Changes to a nanobody against a Caenorhabditis elegans PH domain-containing protein

The target is a PH domain-containing protein from Caenorhabditis elegans.

Target sequence: MLTFEFNNKESRFADLGEARDWLEKLEEEIALIMGMQEHCSRPTLTPKESAKNKAVVNYSAATLATLQRKKSEFEIFLKNAEDTLATVSSP

Starting nanobody, numbered sequentially along the chain: QVQLVESGGGLVQPGGRLRLSCAASGFTFSSYAMQWYRQSPGTERELVAAITAWFGLADYGDSVKGRFTISRDNAKTTVYLEMNSLKPEDTATYYCSAFHKGKTYWGRGTQVTVSS

Predicted structure:
Amino acid sequence: MLTFEFNNKESRFADLGEARDWLEKLEEEIALIMGMQEHCSRPTLTPKESAKNKAVVNYSAATLATLQRKKSEFEIFLKNAEDTLATVSSP
Amino acid sequence: QVQLVESGGGLVQPGGRLRLSCAASGFTFSSYAMQWYRQSPGTERELVAAITAWFGLADYGDSVKGRFTISRDNAKTTVYLEMNSLKPEDTATYYCSAFHKGKTYWGRGTQVTVSS
């Protein structure tokens, strides 16, 4: 049983496959937020659109930073779990 | 077709509470970031709360932090806004919004009025 804390919640994984699937979802969410940030940063927007998009860009930047930090933490967690299981599984 | 239908607005006294719902259909709900905006006459539309698609990371406008909670139920394809300790300045039309891959969809809005 592998466990990882994210957003004040504990995630539990039965095996490395479940943990890798979770990482894939995290990467999908990062891509979604990066797309939102890119969409709202276009240079041809009107002043009114620019004001509205600025709030979305600020939200997106904070959310993206959180997700990317947690991805880095999870990658370390996953590598440690892989190394541990490799040591135990050796004949 | 894509639809976002807000409900739960109404008239409430200061200090009261309301729960807004936004029922979504016509798209893969679990892939969309969801938001609540509000707008009063003569003002620009303001981001109130946002929640990410998969992990449910929430963020809030400074004026509503600690009083409002956004949540989502992907099985019911619904996003919620729990509003507590309501103030007259919270009076606005509240809009549900969904974003994915450069596409933004908007609901028609629900009116919230906080008055004595």

All structures and outcomes here are computed predictions, and none has been checked by experiment.

1. In the nanobody's CDR2 loop, Thr52 hydrogen-bonds to target Glu29 and rests against Ile33. What does p.Thr52Asp do? It is predicted to be harmful, and the starting design remains the current lead. The candidate has no reliable placement on the target, plausibly because aspartate brings a negative charge beside Glu29.

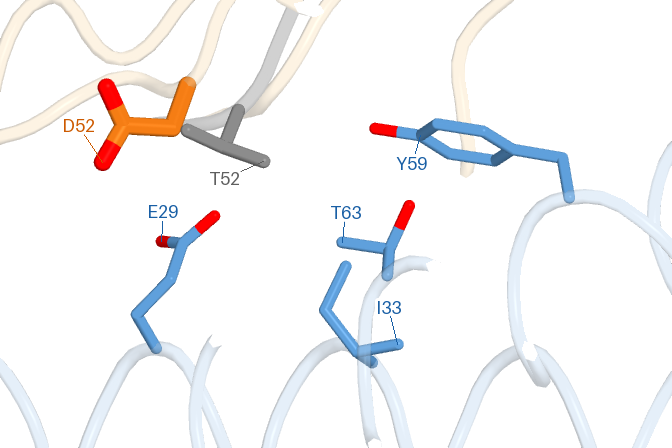
p.Thr52Asp near target Glu29, Ile33, Tyr59 and Thr63, with the old side chain gray, the new one orange and target residues blue. Each close-up shows one of several predicted models, with close polar atoms joined by dashes; the description keeps to bonds found in a majority of the models.

2. In CDR2, Phe55 contacts target Phe6, Trp22, Lys25, Leu26 and Glu29, and Leu57 contacts Phe6, Asn7, Thr66 and Leu67. In CDR3, Phe99 covers target Leu32, Gly35, Met36 and His39. How does p.Phe55Leu/p.Leu57Val/p.Phe99Leu fare? The combination is predicted to be harmful, leaving the binding position uncertain. Three smaller side chains probably cover less nonpolar surface, though their effects cannot be separated.

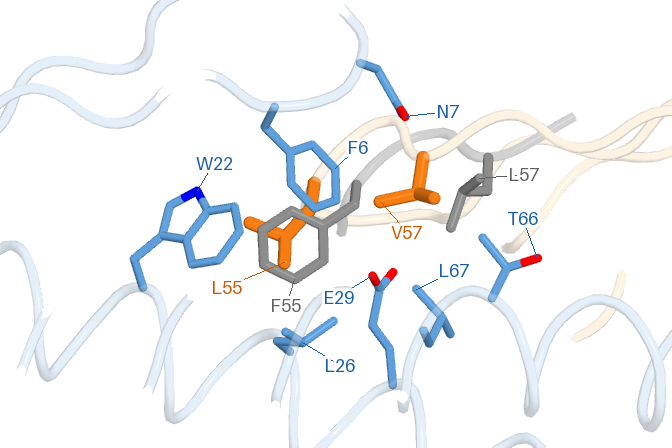
p.Phe55Leu and p.Leu57Val near target Phe6, Trp22, Leu26 and Leu67.

3. Lys103 in CDR3 has no lasting contact with the target. Does p.Lys103Arg matter? It is predicted to be helpful, and this candidate becomes the current lead. The arginine makes no steady contact either. Framework Leu47 now touches target Val56, but the contacts do not clearly explain the gain.

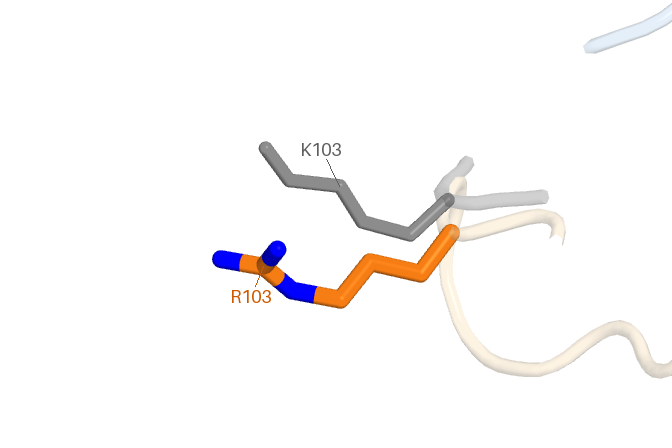
p.Lys103Arg, with no target residue close enough to draw.

4. Nanobody Thr52 still sits against target Glu29 and Ile33. What follows from p.Thr52Ser? Predicted to be very helpful, it becomes part of the current lead. Serine keeps the hydrogen bond to Glu29, positions 52 and 57 gain backbone hydrogen bonds with target Tyr59, and framework Glu44 forms salt bridges with target Lys48 and Lys52. Although contacts with target Ile33, Thr66 and Leu32 are lost, removing a methyl group may let the loop settle closer.

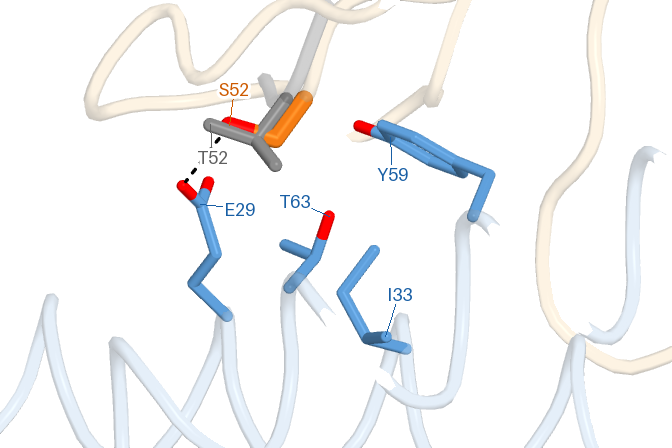
p.Thr52Ser near target Glu29, Ile33, Tyr59 and Thr63.

5. Nanobody Ser52 now bonds to both Glu29 and Tyr59 of the target. What about p.Ser52Pro? This change is predicted to be very harmful, and no convincing complex emerges. Proline has neither a hydroxyl nor a backbone NH to donate a hydrogen bond, and its ring may distort the loop.

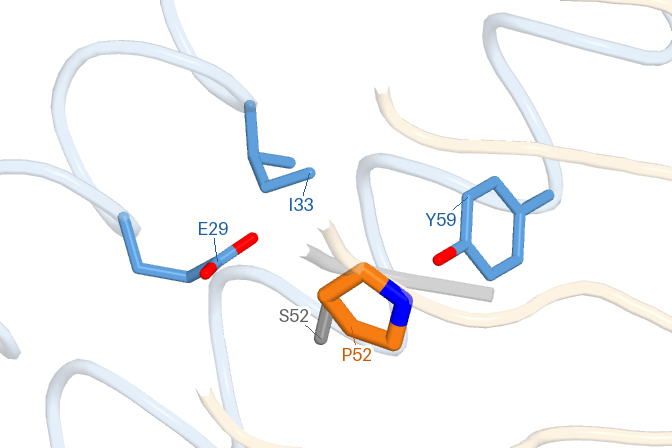
p.Ser52Pro near target Glu29, Ile33 and Tyr59.

6. Gly102 in CDR3 only grazes target His39. What is the effect of p.Gly102Arg? It is predicted to be harmless but brings no clear benefit, so the current lead stays. Arginine also just brushes His39, while nanobody Phe99 regains target Leu32. The long side chain presumably finds room at the edge of the interface.

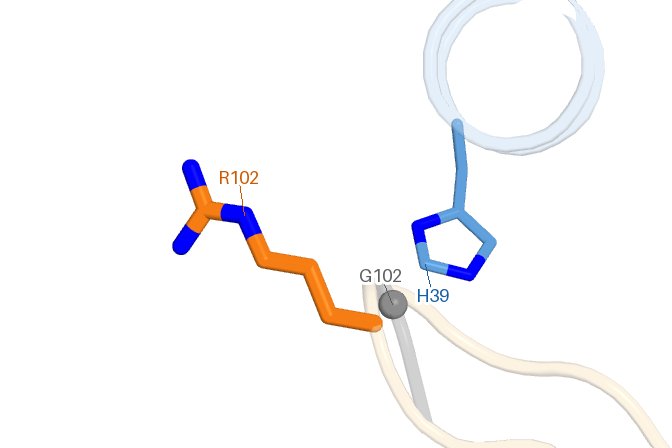
p.Gly102Arg beside target His39.

7. How does p.Ser52Tyr fare at the nanobody position that bonds to target Glu29 and Tyr59? The prediction is that it is harmful. Tyrosine lies against target Glu29, Ile33, Met36 and Thr63 but makes neither of serine's hydrogen bonds, and nanobody Glu44 loses its salt bridge to target Lys48. The bulky ring seems to gain packing at the cost of polar contacts.

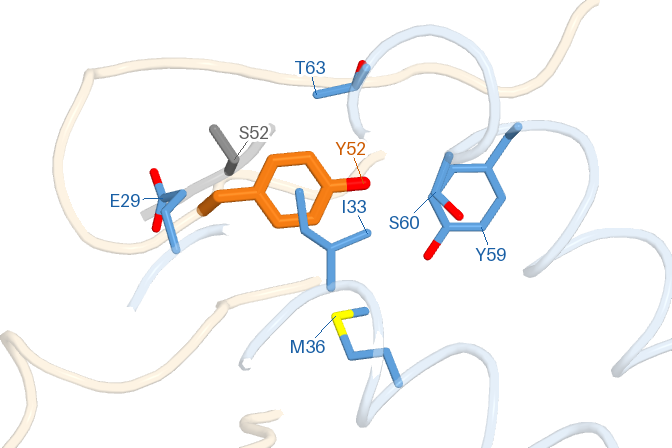
p.Ser52Tyr near target Glu29, Ile33, Met36, Tyr59 and Thr63.

8. Lys101 in CDR3 makes no persistent target contact. What happens with p.Lys101Leu? It is predicted to be very harmful. Leucine scarcely reaches target Leu32, and Ala33 in CDR1 loses its contact with that residue. These small shifts do not readily account for so large an effect.

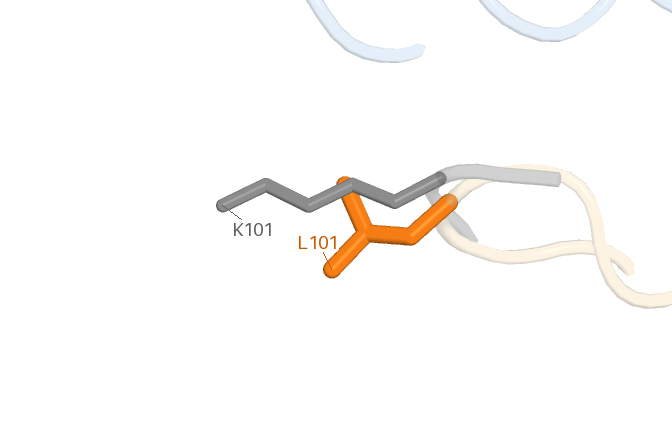
p.Lys101Leu, with no target residue within drawing range.

9. Nanobody Gly102 lies just within reach of target His39. What does p.Gly102Asp bring? A very harmful effect is predicted. Aspartate hardly touches His39, while nanobody Ala33 loses target Leu32 and nanobody Glu44 loses its salt bridge to target Lys52. Since arginine is tolerated here, negative charge or altered loop shape is a likelier cause than size.

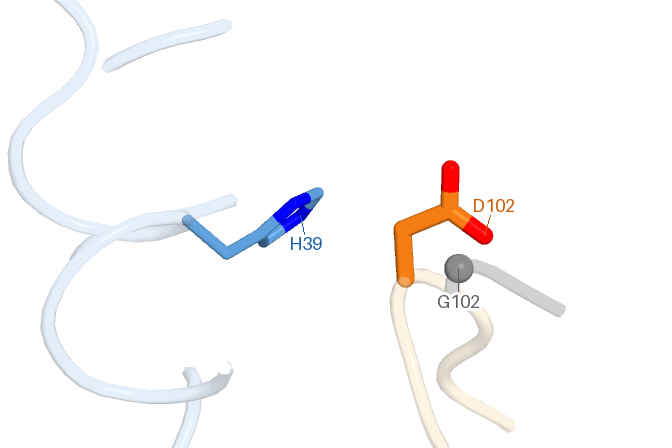
p.Gly102Asp beside target His39.

10. In CDR2, Ile51 skims target Tyr59, Ser52 bonds to Glu29 and Tyr59, and Leu57 contacts Phe6, Asn7, Thr63 and Leu67 while its backbone bonds to Tyr59. What comes of p.Ile51Met/p.Ser52Val/p.Leu57His? Together they are predicted to be very harmful, with no dependable binding position. Valine lacks serine's hydroxyl and histidine is more polar than leucine, but no single change can be blamed.

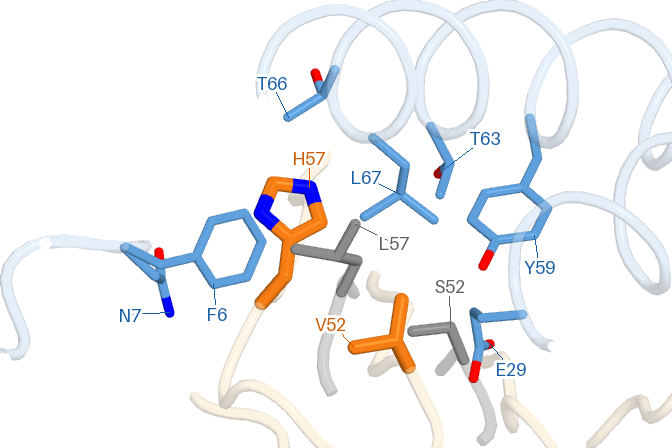
p.Leu57His and p.Ser52Val near target Phe6, Glu29, Tyr59 and Leu67.

11. Nanobody Phe99 lies over target Gly35, Met36 and His39. How does p.Phe99Ile compare? It is predicted to be very harmful, and the candidate cannot be placed with confidence. Glycine leaves a shallow spot on the target helix, which a flat ring probably covers better than a short, branched side chain.

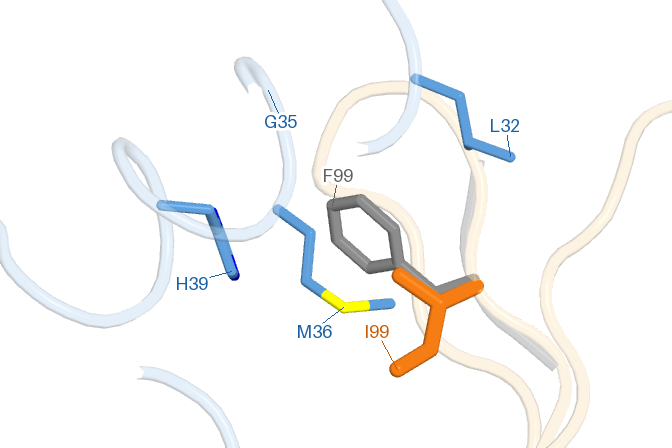
p.Phe99Ile laid onto the earlier design's pose, near target Leu32, Gly35, Met36 and His39.

12. Nanobody Ile51 has only a glancing contact with target Tyr59. Does p.Ile51Asp make a difference? The change is predicted to be very harmful. Aspartate is just as marginal a contact, but despite some gains elsewhere, nanobody Ala53 loses its backbone bond to target Glu29 and nanobody Glu44 its salt bridge to target Lys52. Position 51 usually faces a nanobody's core, so a charge there may unsettle CDR2.

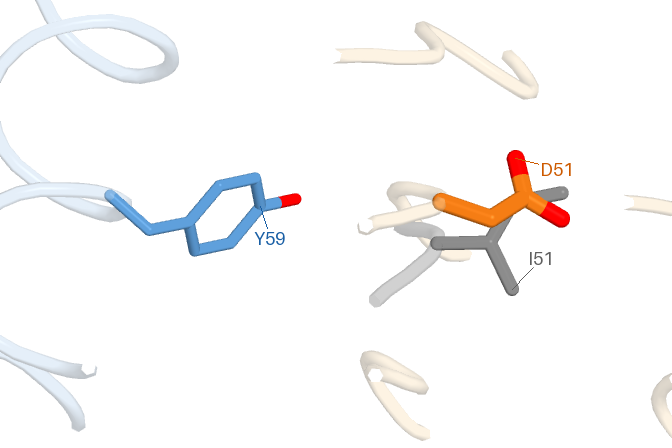
p.Ile51Asp beside target Tyr59.

13. Nanobody Ile51 is near target Tyr59, Leu57 meets the patch around target Phe6 and Leu67, and Phe99 covers target Gly35, Met36 and His39. What results from p.Ile51Phe/p.Leu57Phe/p.Phe99Leu? This set is predicted to be very harmful and yields no trustworthy arrangement. Crowding in CDR2, loss of the ring at 99, or both could be responsible.

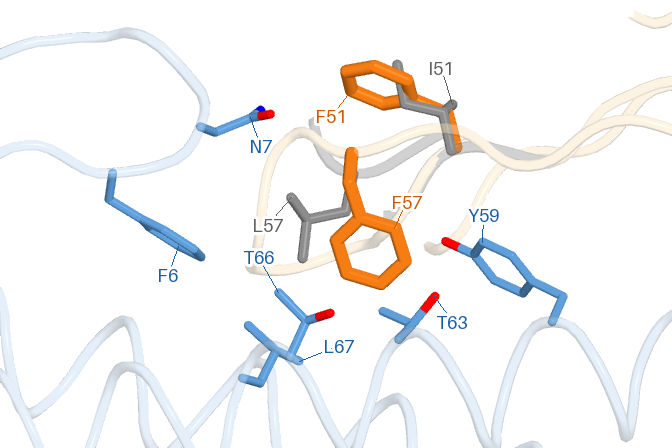
p.Leu57Phe and p.Ile51Phe laid onto the earlier design's pose, near target Phe6, Tyr59 and Leu67.

14. Ala50 in CDR2 rests on target Tyr59. What does p.Ala50Met do? It is predicted to be very harmful. Methionine reaches target Val56, Tyr59 and Ser60, but nanobody Ser52 loses its backbone bond to Tyr59 and Leu57 leaves target Phe6. The longer side chain may prop the loop away from the target.

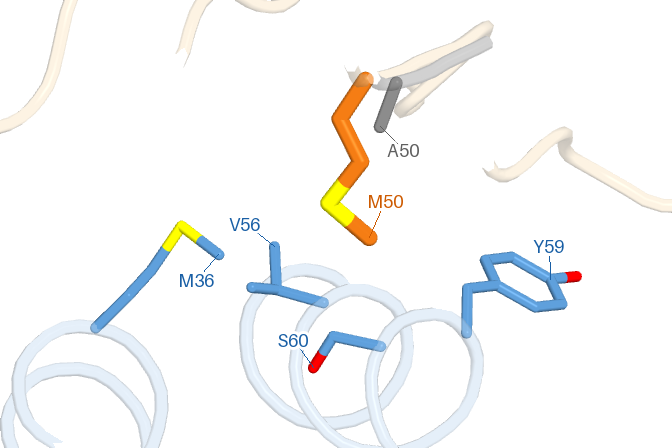
p.Ala50Met near target Met36, Val56, Tyr59 and Ser60.

15. In CDR2, Ala53 and Trp54 bond to target Glu29 through their backbones, and Trp54 also leans on Lys25. Gly102 in CDR3 grazes target His39. How does p.Ala53Gly/p.Trp54Glu/p.Gly102Arg fare? The trio is predicted to be helpful and joins the current lead. Both bonds to Glu29 survive, Arg102 gains a backbone bond to His39, and nanobody Ala33, Leu57 and Phe99 pick up target Met36, Thr66 and Leu32, respectively. Glycine may ease the turn and glutamate may suit nearby Lys25, though no salt bridge appears. Arg102 alone makes little difference in candidate 6, but credit cannot be assigned to any one change.

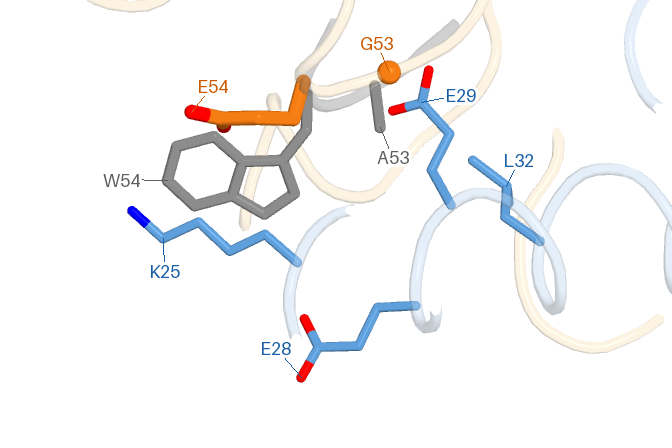
p.Trp54Glu and p.Ala53Gly near target Lys25, Glu28, Glu29 and Leu32.

16. Nanobody Phe55 sits among target Phe6, Trp22, Lys25, Leu26 and Glu29, with backbone bonds to Asn7 and Glu29. What does p.Phe55Leu do on its own? The predicted effect is very harmful. Leucine touches the same five residues but loses the bond to Asn7. Framework Leu47 leaves target Ala55 and Val56, and framework Arg45 approaches the like-charged target Lys52. A poorer fit in this aromatic pocket may shift the whole nanobody.

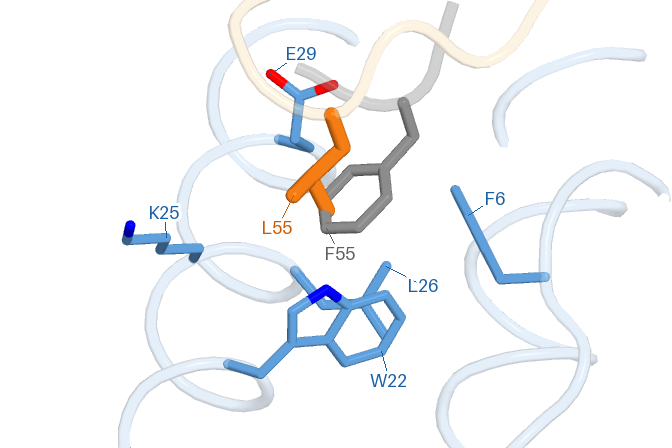
p.Phe55Leu among target Phe6, Trp22, Lys25, Leu26 and Glu29.

17. Nanobody Gly53 bonds to target Glu29 through its backbone. What about p.Gly53Ser? It is predicted to be harmful. Serine keeps that bond and adds another to Glu29, and nanobody His100 regains target Leu32, so the contacts do not explain the result. The turn may simply favor glycine's flexibility.

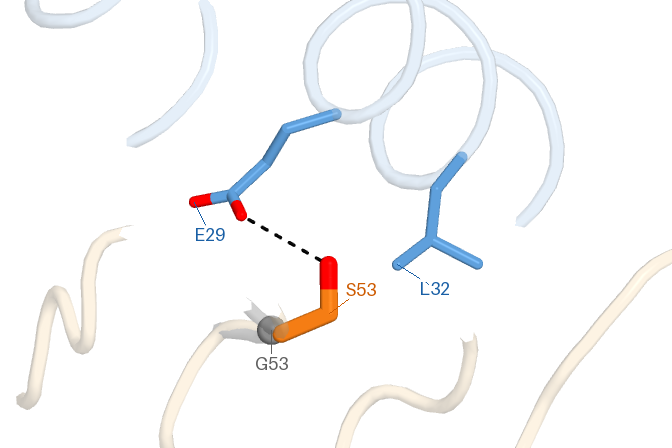
p.Gly53Ser near target Glu29 and Leu32.

18. In the current lead, Phe99 covers target Leu32 as well as Gly35, Met36 and His39. How does p.Phe99Ile fare in this setting? Again it is predicted to be very harmful, with no reliable placement on the target. The repeated result suggests that this patch needs the ring's broad face.

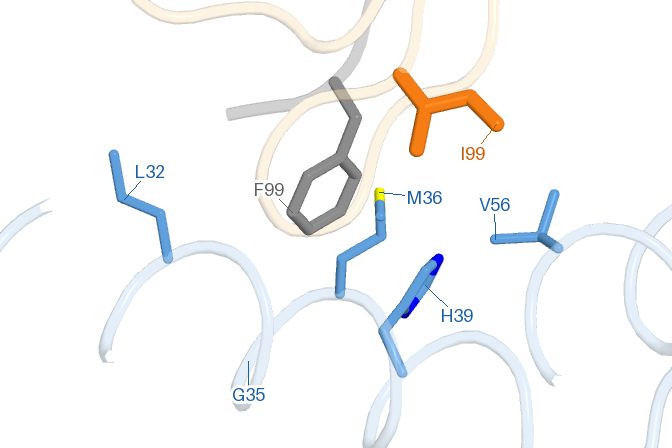
p.Phe99Ile near target Leu32, Gly35, Met36, His39 and Val56.

The best design overall is candidate 15, which carries p.Thr52Ser/p.Ala53Gly/p.Trp54Glu/p.Gly102Arg/p.Lys103Arg. It is predicted to be far better than the starting nanobody, and its interface is modelled with confidence.

Final sequence: QVQLVESGGGLVQPGGRLRLSCAASGFTFSSYAMQWYRQSPGTERELVAAISGEFGLADYGDSVKGRFTISRDNAKTTVYLEMNSLKPEDTATYYCSAFHKRRTYWGRGTQVTVSS

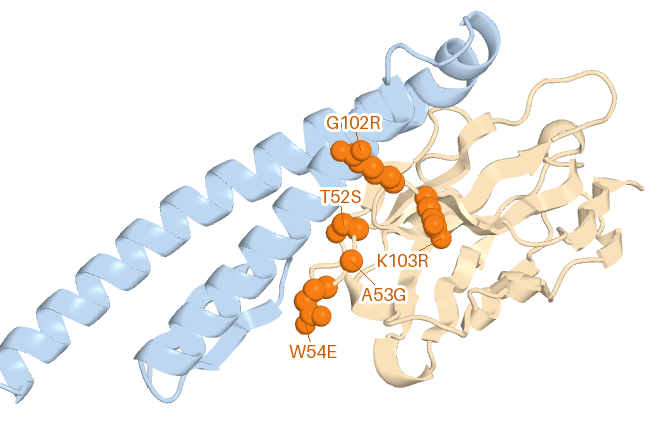
The whole final complex, with the target pale blue, the nanobody pale orange and side chains that differ from the start as orange spheres.

For this target, the predictions favor two aromatic anchors on the nanobody: Phe55 in the pocket formed by target Phe6, Trp22 and Leu26, and Phe99 over target Leu32, Gly35, Met36 and His39. They also favor a compact CDR2, with Ala50 against target Tyr59, the small hydroxyl of Ser52 bonded to target Glu29, and the backbone of positions 53 to 55 gathered around that same glutamate. Nanobody Leu57 adds nonpolar packing near target Phe6 and Leu67, while framework Leu47 meets target Ala55 and Val56, and Glu44 pairs with target Lys48. Ile51, Lys101 and Arg103 are worth keeping despite having little or no target contact.

The predictions disfavor aliphatic replacements for either anchor, bulk at nanobody positions 50 or 52, proline at 52, serine in place of Gly53, and aspartate at 51, 52 or 102. Extra contacts appear to be a poor trade when they disturb the way CDR2 sits against target Glu29 and Tyr59.